Designing a Minibinder for a Cohaesibacter Hpt Domain Protein

The target is an Hpt domain-containing protein from Cohaesibacter.

Target sequence: MADYEIIEPKVDLRKKIRVLPSSQAGFDPIERAEQAMKKLSVNFNIWMNEEVDELQDAWKAIQKDGMSEETLKSLFCASHDIKGQAQTMGFPIAGNIAGSLCDLIENVTDRSFLPKELLHKHVQAVAAVVKEDAREEDNAIGKALTQELLAVSGEVISRFEKNQAEK

Starting binder sequence: MRRRREEDAERRERRARLRERMEEFAEEHPDPDAQEMIEEILDFLDEEEYNFDILEPLFEVVKYRAKL

Computed backbone of the complex, before any changes:
Amino acid sequence: MADYEIIEPKVDLRKKIRVLPSSQAGFDPIERAEQAMKKLSVNFNIWMNEEVDELQDAWKAIQKDGMSEETLKSLFCASHDIKGQAQTMGFPIAGNIAGSLCDLIENVTDRSFLPKELLHKHVQAVAAVVKEDAREEDNAIGKALTQELLAVSGEVISRFEKNQAEK
Amino acid sequence: MRRRREEDAERRERRARLRERMEEFAEEHPDPDAQEMIEEILDFLDEEEYNFDILEPLFEVVKYRAKL
């Protein structure tokens, strides 16, 4: 006996539908919805790890061949994909870090001012938060890492922009 | 069982090394913002529930920022 009426929008389901004193054996619409969401979460985890692999491959190309238009474009594209998809896949922290990496590459247009070490730290950070399944935006360690990367990247961008204005 | 003990010992060693590196860095770099972040990371390091593997990247970024 399924109680489809206990499936509610984003609000507390028990308050909109009569509270069920007990559920029917073998079928529970809330439990079934929770199991479907868990399966989607596993798939999103797999896909997110594939995105991280692409980001790491782009970084390896920079290590091997150096920073060039081609290798930086590959890193930018991989990080941009993560920025655009990570929140939907349940990894908003990874998305924010990838956004910081995108901003760094886009705004520091003279490669001699783009710190290779800082690019690497962004790649490592994305990989770490995805590996450790840091899905919540209020994950204190992941939030601290994001904030530090944003601060460092913002300073690098600011120094570059100041240098360009003084020319 | 024996594998678990080895993993626990290795994990404790990595945590101890990270702590030593952070304490050494804090002694050499009296910048108040870096010191505050190091103290926060040390607090996380003492909590078994937190993801240790994110703490090392965080420390590396703090070091980078302090040298910037």

Every structure and binding effect described here is predicted by computation, and none has been measured.

Would editing the binder's Asp53 to Gln, Arg65 to Lys and Leu68 to Tyr make it bind any differently?

Result: Yes, far more weakly, by prediction. In the starting design, Arg65 on helix 3 forms a salt bridge with target Glu148, the terminal Leu68 rests against target Glu155 and Val156, and Asp53 lies near target Glu132. Removing that last pairing of like charges looks helpful, yet the candidate has no reliable placement. The starting design remains the parent, the best so far, on which edits are made.

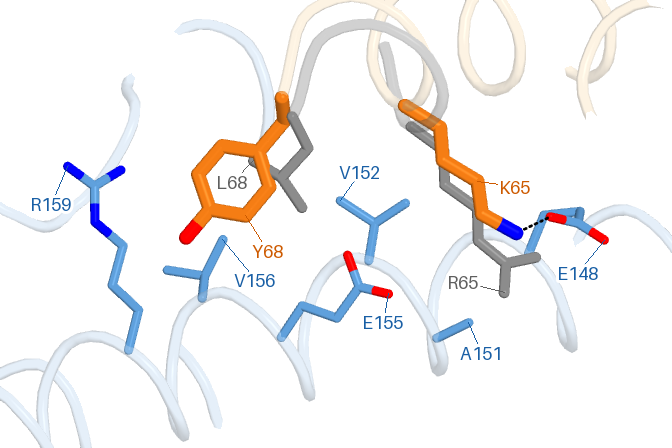
Leu68 to Tyr and Arg65 to Lys near target Glu148, Glu155 and Val156, with old side chains gray, new ones orange and target residues blue. Only one of the repeated predictions is pictured each time, with dashes for its possible hydrogen bonds; the discussion ignores those that don't recur across predictions.

Should we expect editing Leu55, Leu58, Glu60 and Leu68 all to Tyr to boost binding?

Result: No, expect a steep decline. The parent's Leu55 meets target Ile141, and its Leu58 fits against target Ala144, Leu145 and Glu148. Bulky aromatic rings may crowd this face of helix 3, but the candidate finds no dependable pose in which to check.

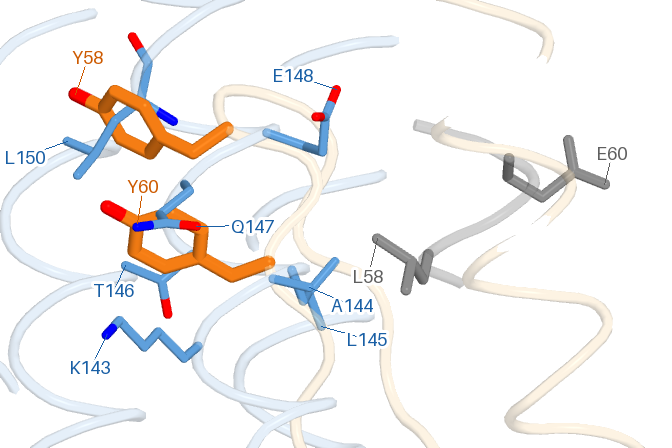
Leu58 to Tyr and Glu60 to Tyr, laid onto the parent's pose, near target Ala144, Leu145 and Glu148.

Could Leu55 to Ile, Leu58 to Ala, Glu60 to Leu and Val61 to Ile weaken the interaction?

Result: Yes, it is predicted to weaken greatly. Alanine removes most of the Leu58 side chain, while isoleucine adds bulk where Val61 sits among target Lys121, Glu148 and Leu149. Either might spoil the fit, but without a trustworthy pose no one edit can be blamed.

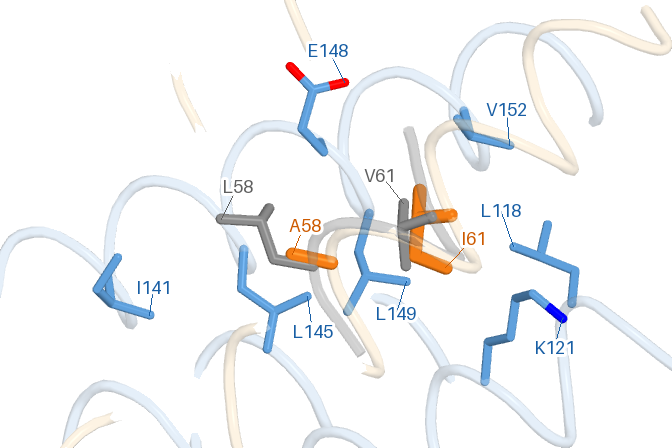
Val61 to Ile and Leu58 to Ala beside target Lys121, Leu145, Glu148 and Leu149.

Would Phe44 to Gln, Val62 to Asp and Leu68 to Asp hurt how this binder sticks?

Result: Yes, they are predicted to hurt badly. In the parent, Val62 touches target Glu148 and Leu68 touches target Glu155. Aspartates there would set acid against acid, a plausible reason why no convincing complex emerges.

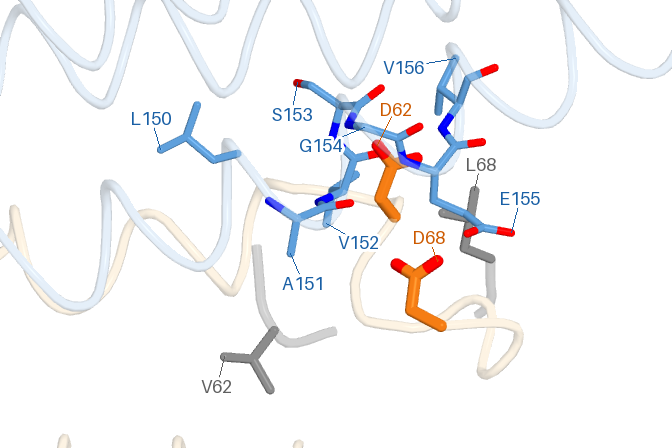
Val62 to Asp and Leu68 to Asp, laid onto the parent's pose, near target Val152, Glu155 and Val156.

Would Met37 to Lys, on helix 2, change how the binder holds the target?

Result: Yes, it is predicted to hold more strongly. Methionine simply leans on target Glu148. Lysine keeps that contact through its long side chain and adds a salt bridge, so the gain probably comes from answering the target's negative charge. This candidate becomes the parent.

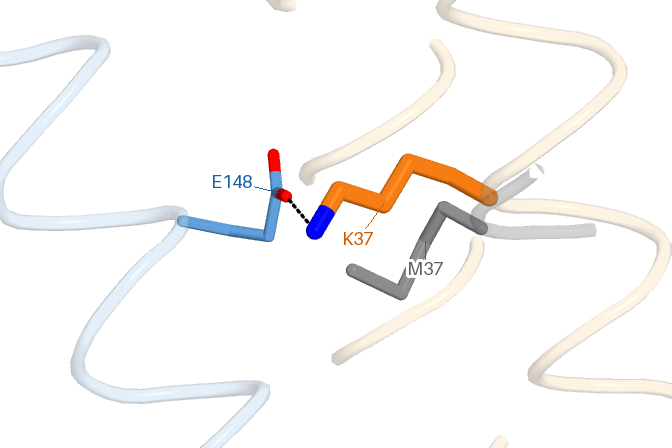
Met37 to Lys beside target Glu148.

Should we expect a boost in binding from Phe44 to Asn?

Result: No, expect essentially no change. The ring on helix 2 covers target Ala140 and Ile141, whereas asparagine reaches only Ile141. Elsewhere, binder Glu60 takes over from Tyr64 in contacting target Lys121. The ring seems dispensable, but with nothing gained the parent keeps it.

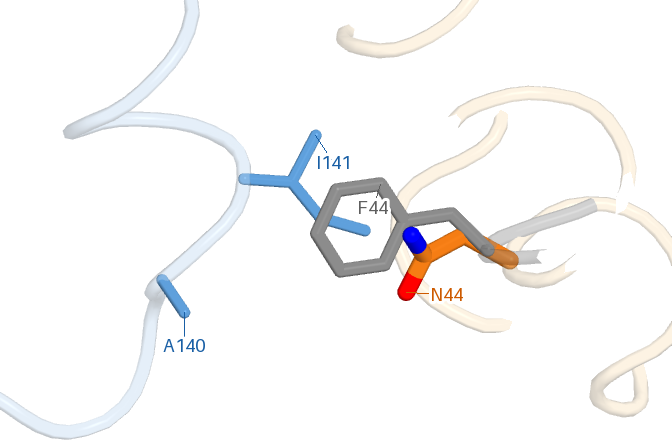
Phe44 to Asn beside target Ala140 and Ile141.

Could Pro57 to Phe, Leu58 to Asn, Arg65 to Ile and Leu68 to His loosen the interaction?

Result: Yes, the prediction is a much weaker one. Asparagine puts a polar group where Leu58 meets target Ala144 and Leu145, and isoleucine cannot reproduce the salt bridge from Arg65 to target Glu148. These are only suspects, since the candidate's position on the target is uncertain.

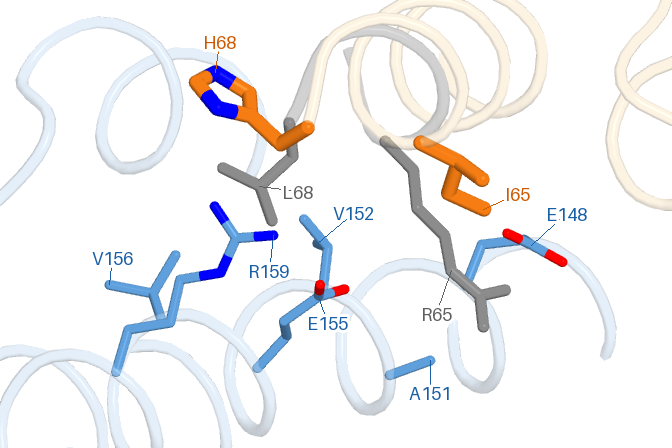
Leu68 to His and Arg65 to Ile, laid onto the parent's pose, near target Glu148, Val152, Glu155 and Arg159.

Would Leu58 to Thr alone hurt the binder's grip?

Result: Yes, it is predicted to hurt. Leucine spans target Ala144, Leu145 and Glu148, while the shorter, more polar threonine retains only Leu145. This suggests that position 58 needs leucine's nonpolar reach, and that losing it contributed to the earlier setbacks involving this residue.

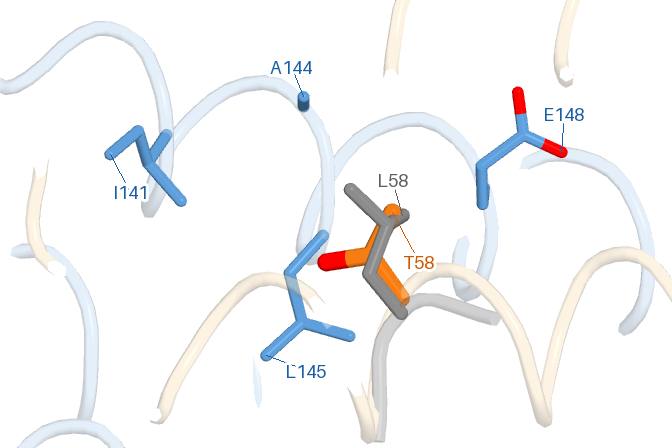
Leu58 to Thr among target Ile141, Ala144, Leu145 and Glu148.

Would Asn51 to Leu, Glu60 to Lys and Tyr64 to Phe leave binding any different from the parent's?

Result: Yes, it is computed to be weaker. Leu51, in the loop before helix 3, settles against target Glu132, and Phe64 exchanges target Lys121 for Pro115. Lys60 now lies against target Lys121, so repulsion between positive charges may outweigh the new packing, though the edits are not tested separately.

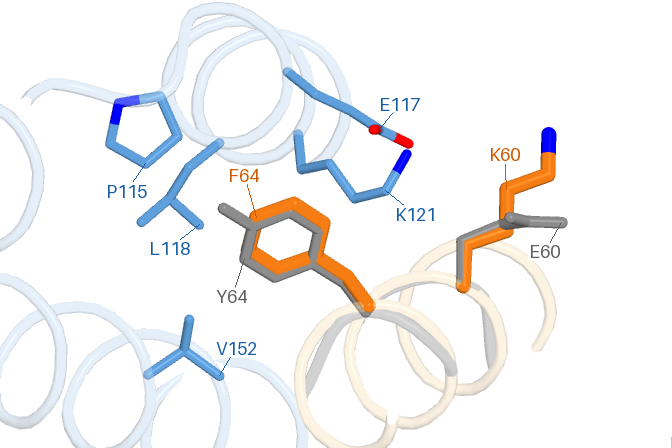
Tyr64 to Phe and Glu60 to Lys near target Pro115, Glu117, Leu118 and Lys121.

Should we expect Phe44 to Gln to improve binding?

Result: No, expect it to stay about level. Like asparagine, glutamine keeps target Ile141 and gives up Ala140, and here binder Asp53 also picks up target Lys131. Position 44 again appears tolerant, which points to the aspartates in the earlier candidate containing Gln44. The parent is unchanged.

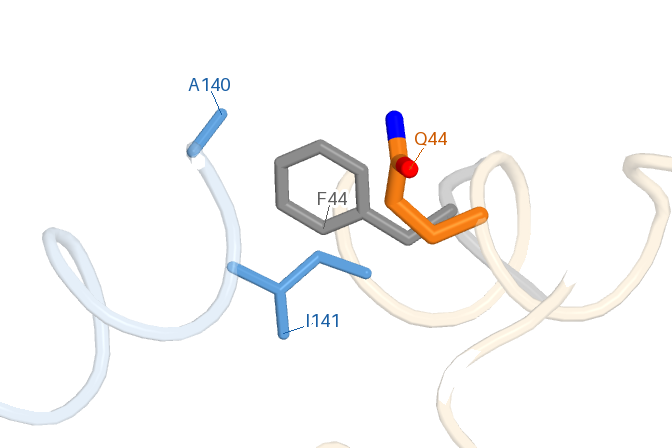
Phe44 to Gln beside target Ala140 and Ile141.

Could Asn51 to Gln, Pro57 to Ile and Tyr64 to Phe weaken the interaction?

Result: Unlikely; they are predicted to strengthen it. Asn51 only grazes the target, but the longer Gln51 hydrogen-bonds to the backbone of target Glu132, and the binder's backbone at Phe52 and Asp53 gains hydrogen bonds to that glutamate. Ile57 lies against target Gln124, Ala125 and Leu145, where proline made little contact, and may also steady helix 3. Phe64 makes the same contacts as in the earlier losing candidate, so its share is unclear. All three edits enter the new parent.

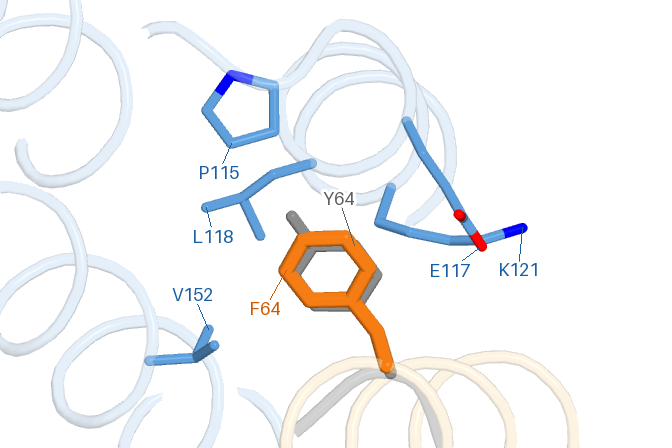
Tyr64 to Phe among target Pro115, Glu117, Leu118, Lys121 and Val152.

Would Gln51 to Val hurt how the binder sticks?

Result: Yes, a large loss is predicted. Valine's side chain cannot hydrogen-bond and merely brushes target Ile141. The glutamine's bond to target Glu132 disappears, along with those from the backbone of binder Phe52 and Asp53. Glutamine seems to hold this whole turn in position.

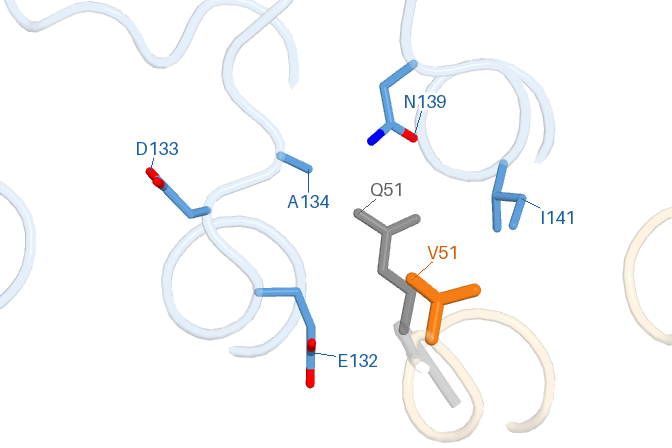
Gln51 to Val near target Glu132, Asn139 and Ile141.

Would Lys37 to His make the binder bind any differently?

Result: Yes, much more weakly, according to the prediction. Histidine is shorter and mostly uncharged at neutral pH. It scarcely reaches target Glu148 and the salt bridge is gone, while binder Leu68 loses its packing against target Arg159. This supports the case for a long, positive side chain at 37.

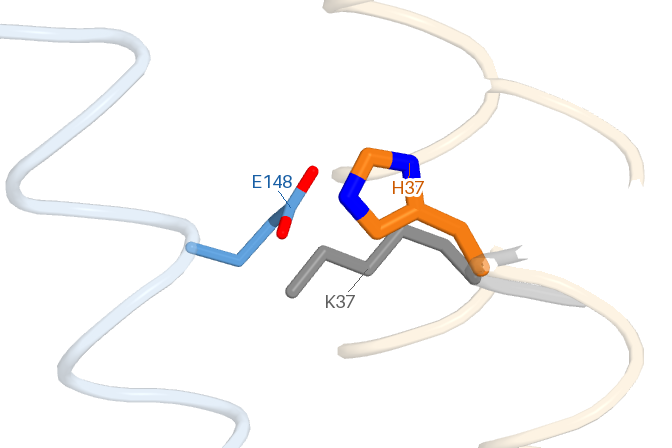
Lys37 to His beside target Glu148.

Should we expect Glu40 to Met, Ile57 to His, Leu58 to Lys and Glu60 to Lys to boost binding?

Result: No, expect a sharp drop. The parent's Ile57 and Leu58 both contact target Leu145, and its Glu60 forms a salt bridge with target Lys121. The edits would bring polar groups to a greasy patch and turn attraction into repulsion, which may be why the candidate cannot be placed with confidence.

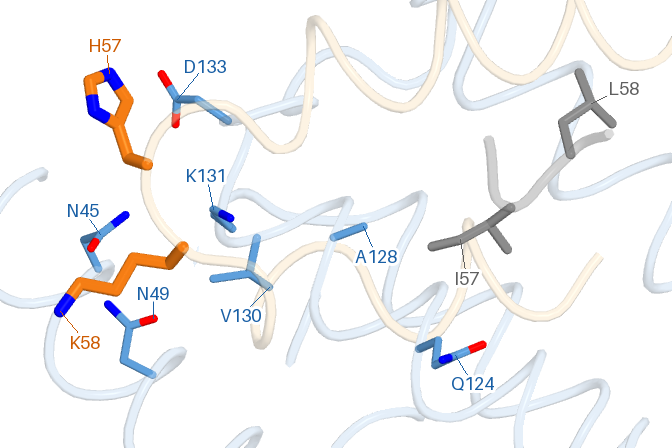
Ile57 to His and Leu58 to Lys, laid onto the parent's pose, with target Gln124, Ala128 and Lys131.

Could Arg3 to Phe, Ile54 to Ala, Leu55 to Ile and Arg65 to Gly weaken the interaction?

Result: Unlikely; the computed interaction is stronger. The contacts explain this poorly. Ala54 keeps a backbone hydrogen bond to target Glu132 but sheds isoleucine's broad packing, and Gly65 gives up the salt bridge to target Glu148. Ile55 still meets target Ile141, and Phe3 makes no lasting contact.

Binder Gln51 loses its bond to the backbone of target Glu132, but now touches target Ile141 and has a hydrogen bond to target Asn139. Binder Val61 gains target Val152. Perhaps smaller side chains let helix 3 seat better. All four edits are carried forward.

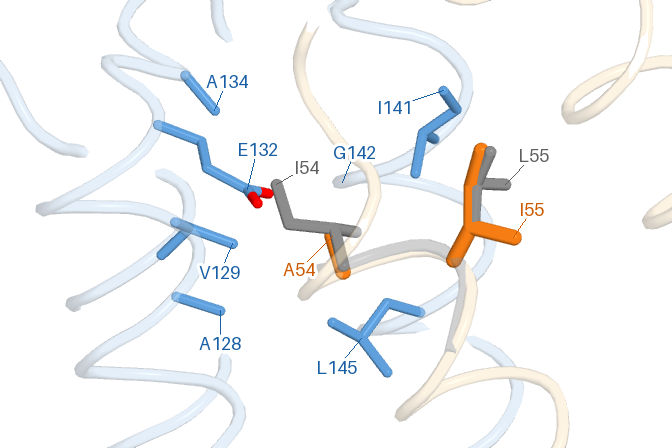
Ile54 to Ala and Leu55 to Ile near target Ala128, Glu132, Ile141 and Leu145.

Would Asp8 to Pro, Asp53 to Tyr and Lys67 to Arg hurt the binder's hold?

Result: Yes, they are predicted to hurt severely. Although the parent's Asp53 sits near the like charge of target Glu132, it forms a salt bridge with target Lys131. In the candidate the binder shifts, Tyr53 meets target Leu13, Arg14 and Ile17, and the backbone bonds to target Glu132 are lost. Binder positions 8 and 67 make no steady contact, so tyrosine is the likeliest cause, though proline could also disturb helix 1.

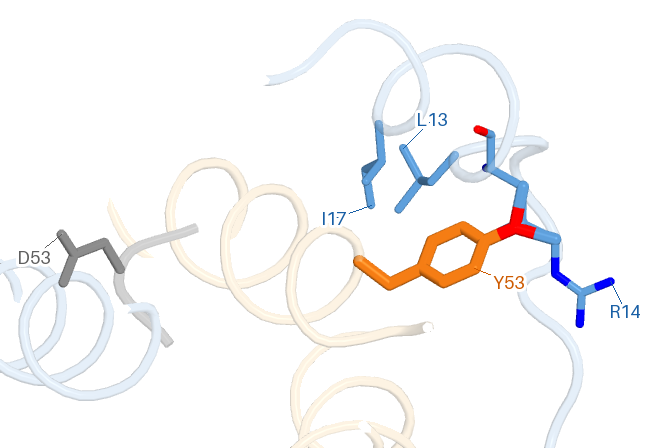
Asp53 to Tyr, with the parent laid onto the candidate's pose, beside target Leu13, Arg14 and Ile17.

Would Phe44 to Tyr, Gln51 to Val, Ala54 to Val and Val62 to Leu leave binding any different?

Result: Yes, it is predicted to be far weaker. Tyr44 adds a hydrogen bond to the backbone of target Ala140, and Val54 adds packing around target Ala128 and Leu145. However, Leu62 hardly meets target Glu148, and binder Phe52 and Asp53 lose their backbone bonds to target Glu132. Val51 alone broke those same bonds, making it the leading suspect.

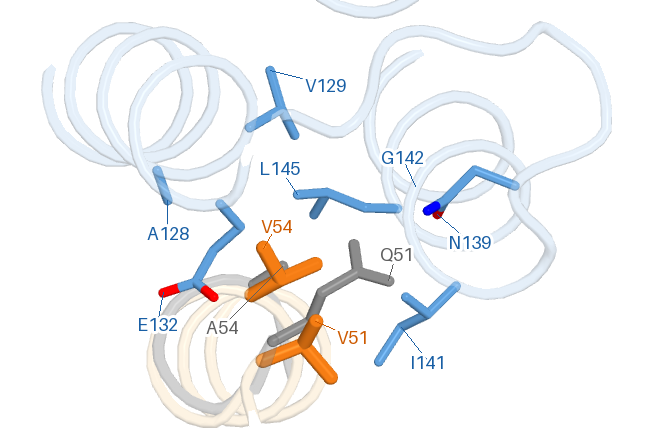
Ala54 to Val and Gln51 to Val near target Ala128, Glu132, Asn139 and Ile141.

The best design overall is therefore the standing parent, carrying Arg3 to Phe, Met37 to Lys, Asn51 to Gln, Ile54 to Ala, Leu55 to Ile, Pro57 to Ile, Tyr64 to Phe and Arg65 to Gly. It is predicted to bind far better than the start, with a confidently modelled interface.

Final binder sequence: MRFRREEDAERRERRARLRERMEEFAEEHPDPDAQEKIEEILDFLDEEEYQFDAIEILFEVVKFGAKL

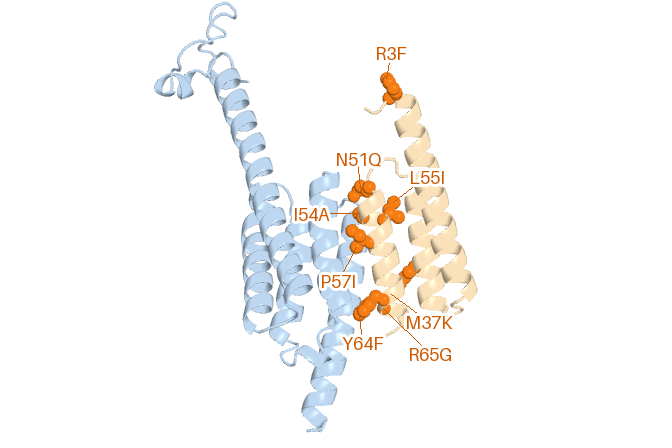
The final complex, with the target pale blue, the binder pale orange and side chains that differ from the start as orange spheres.

What, then, does this target want from a binder? The predictions most clearly favor lysine at 37 to pair with target Glu148, leucine at 58 against target Ala144 and Leu145, and glutamine at 51, which appears to keep the binder's backbone at 52 to 54 bonded to target Glu132.

With less direct support, they favor a nonpolar face of binder Ile55, Ile57, Val61, Val62, Phe64 and Leu68, flanked by Asp53 and Glu60 opposite target Lys131 and Lys121. Small residues serve at 54 and 65, at least together, and position 44 accepts an amide in place of its ring.

The predictions disfavor shortening Leu58 or making it polar, and replacing Gln51 with valine or Lys37 with histidine. Grouped edits also caution against acids at 62 and 68, lysine at 60 and added tyrosines along helix 3. Extra contacts are no guarantee of better predicted binding, especially when the bonds to target Glu132 are lost along the way.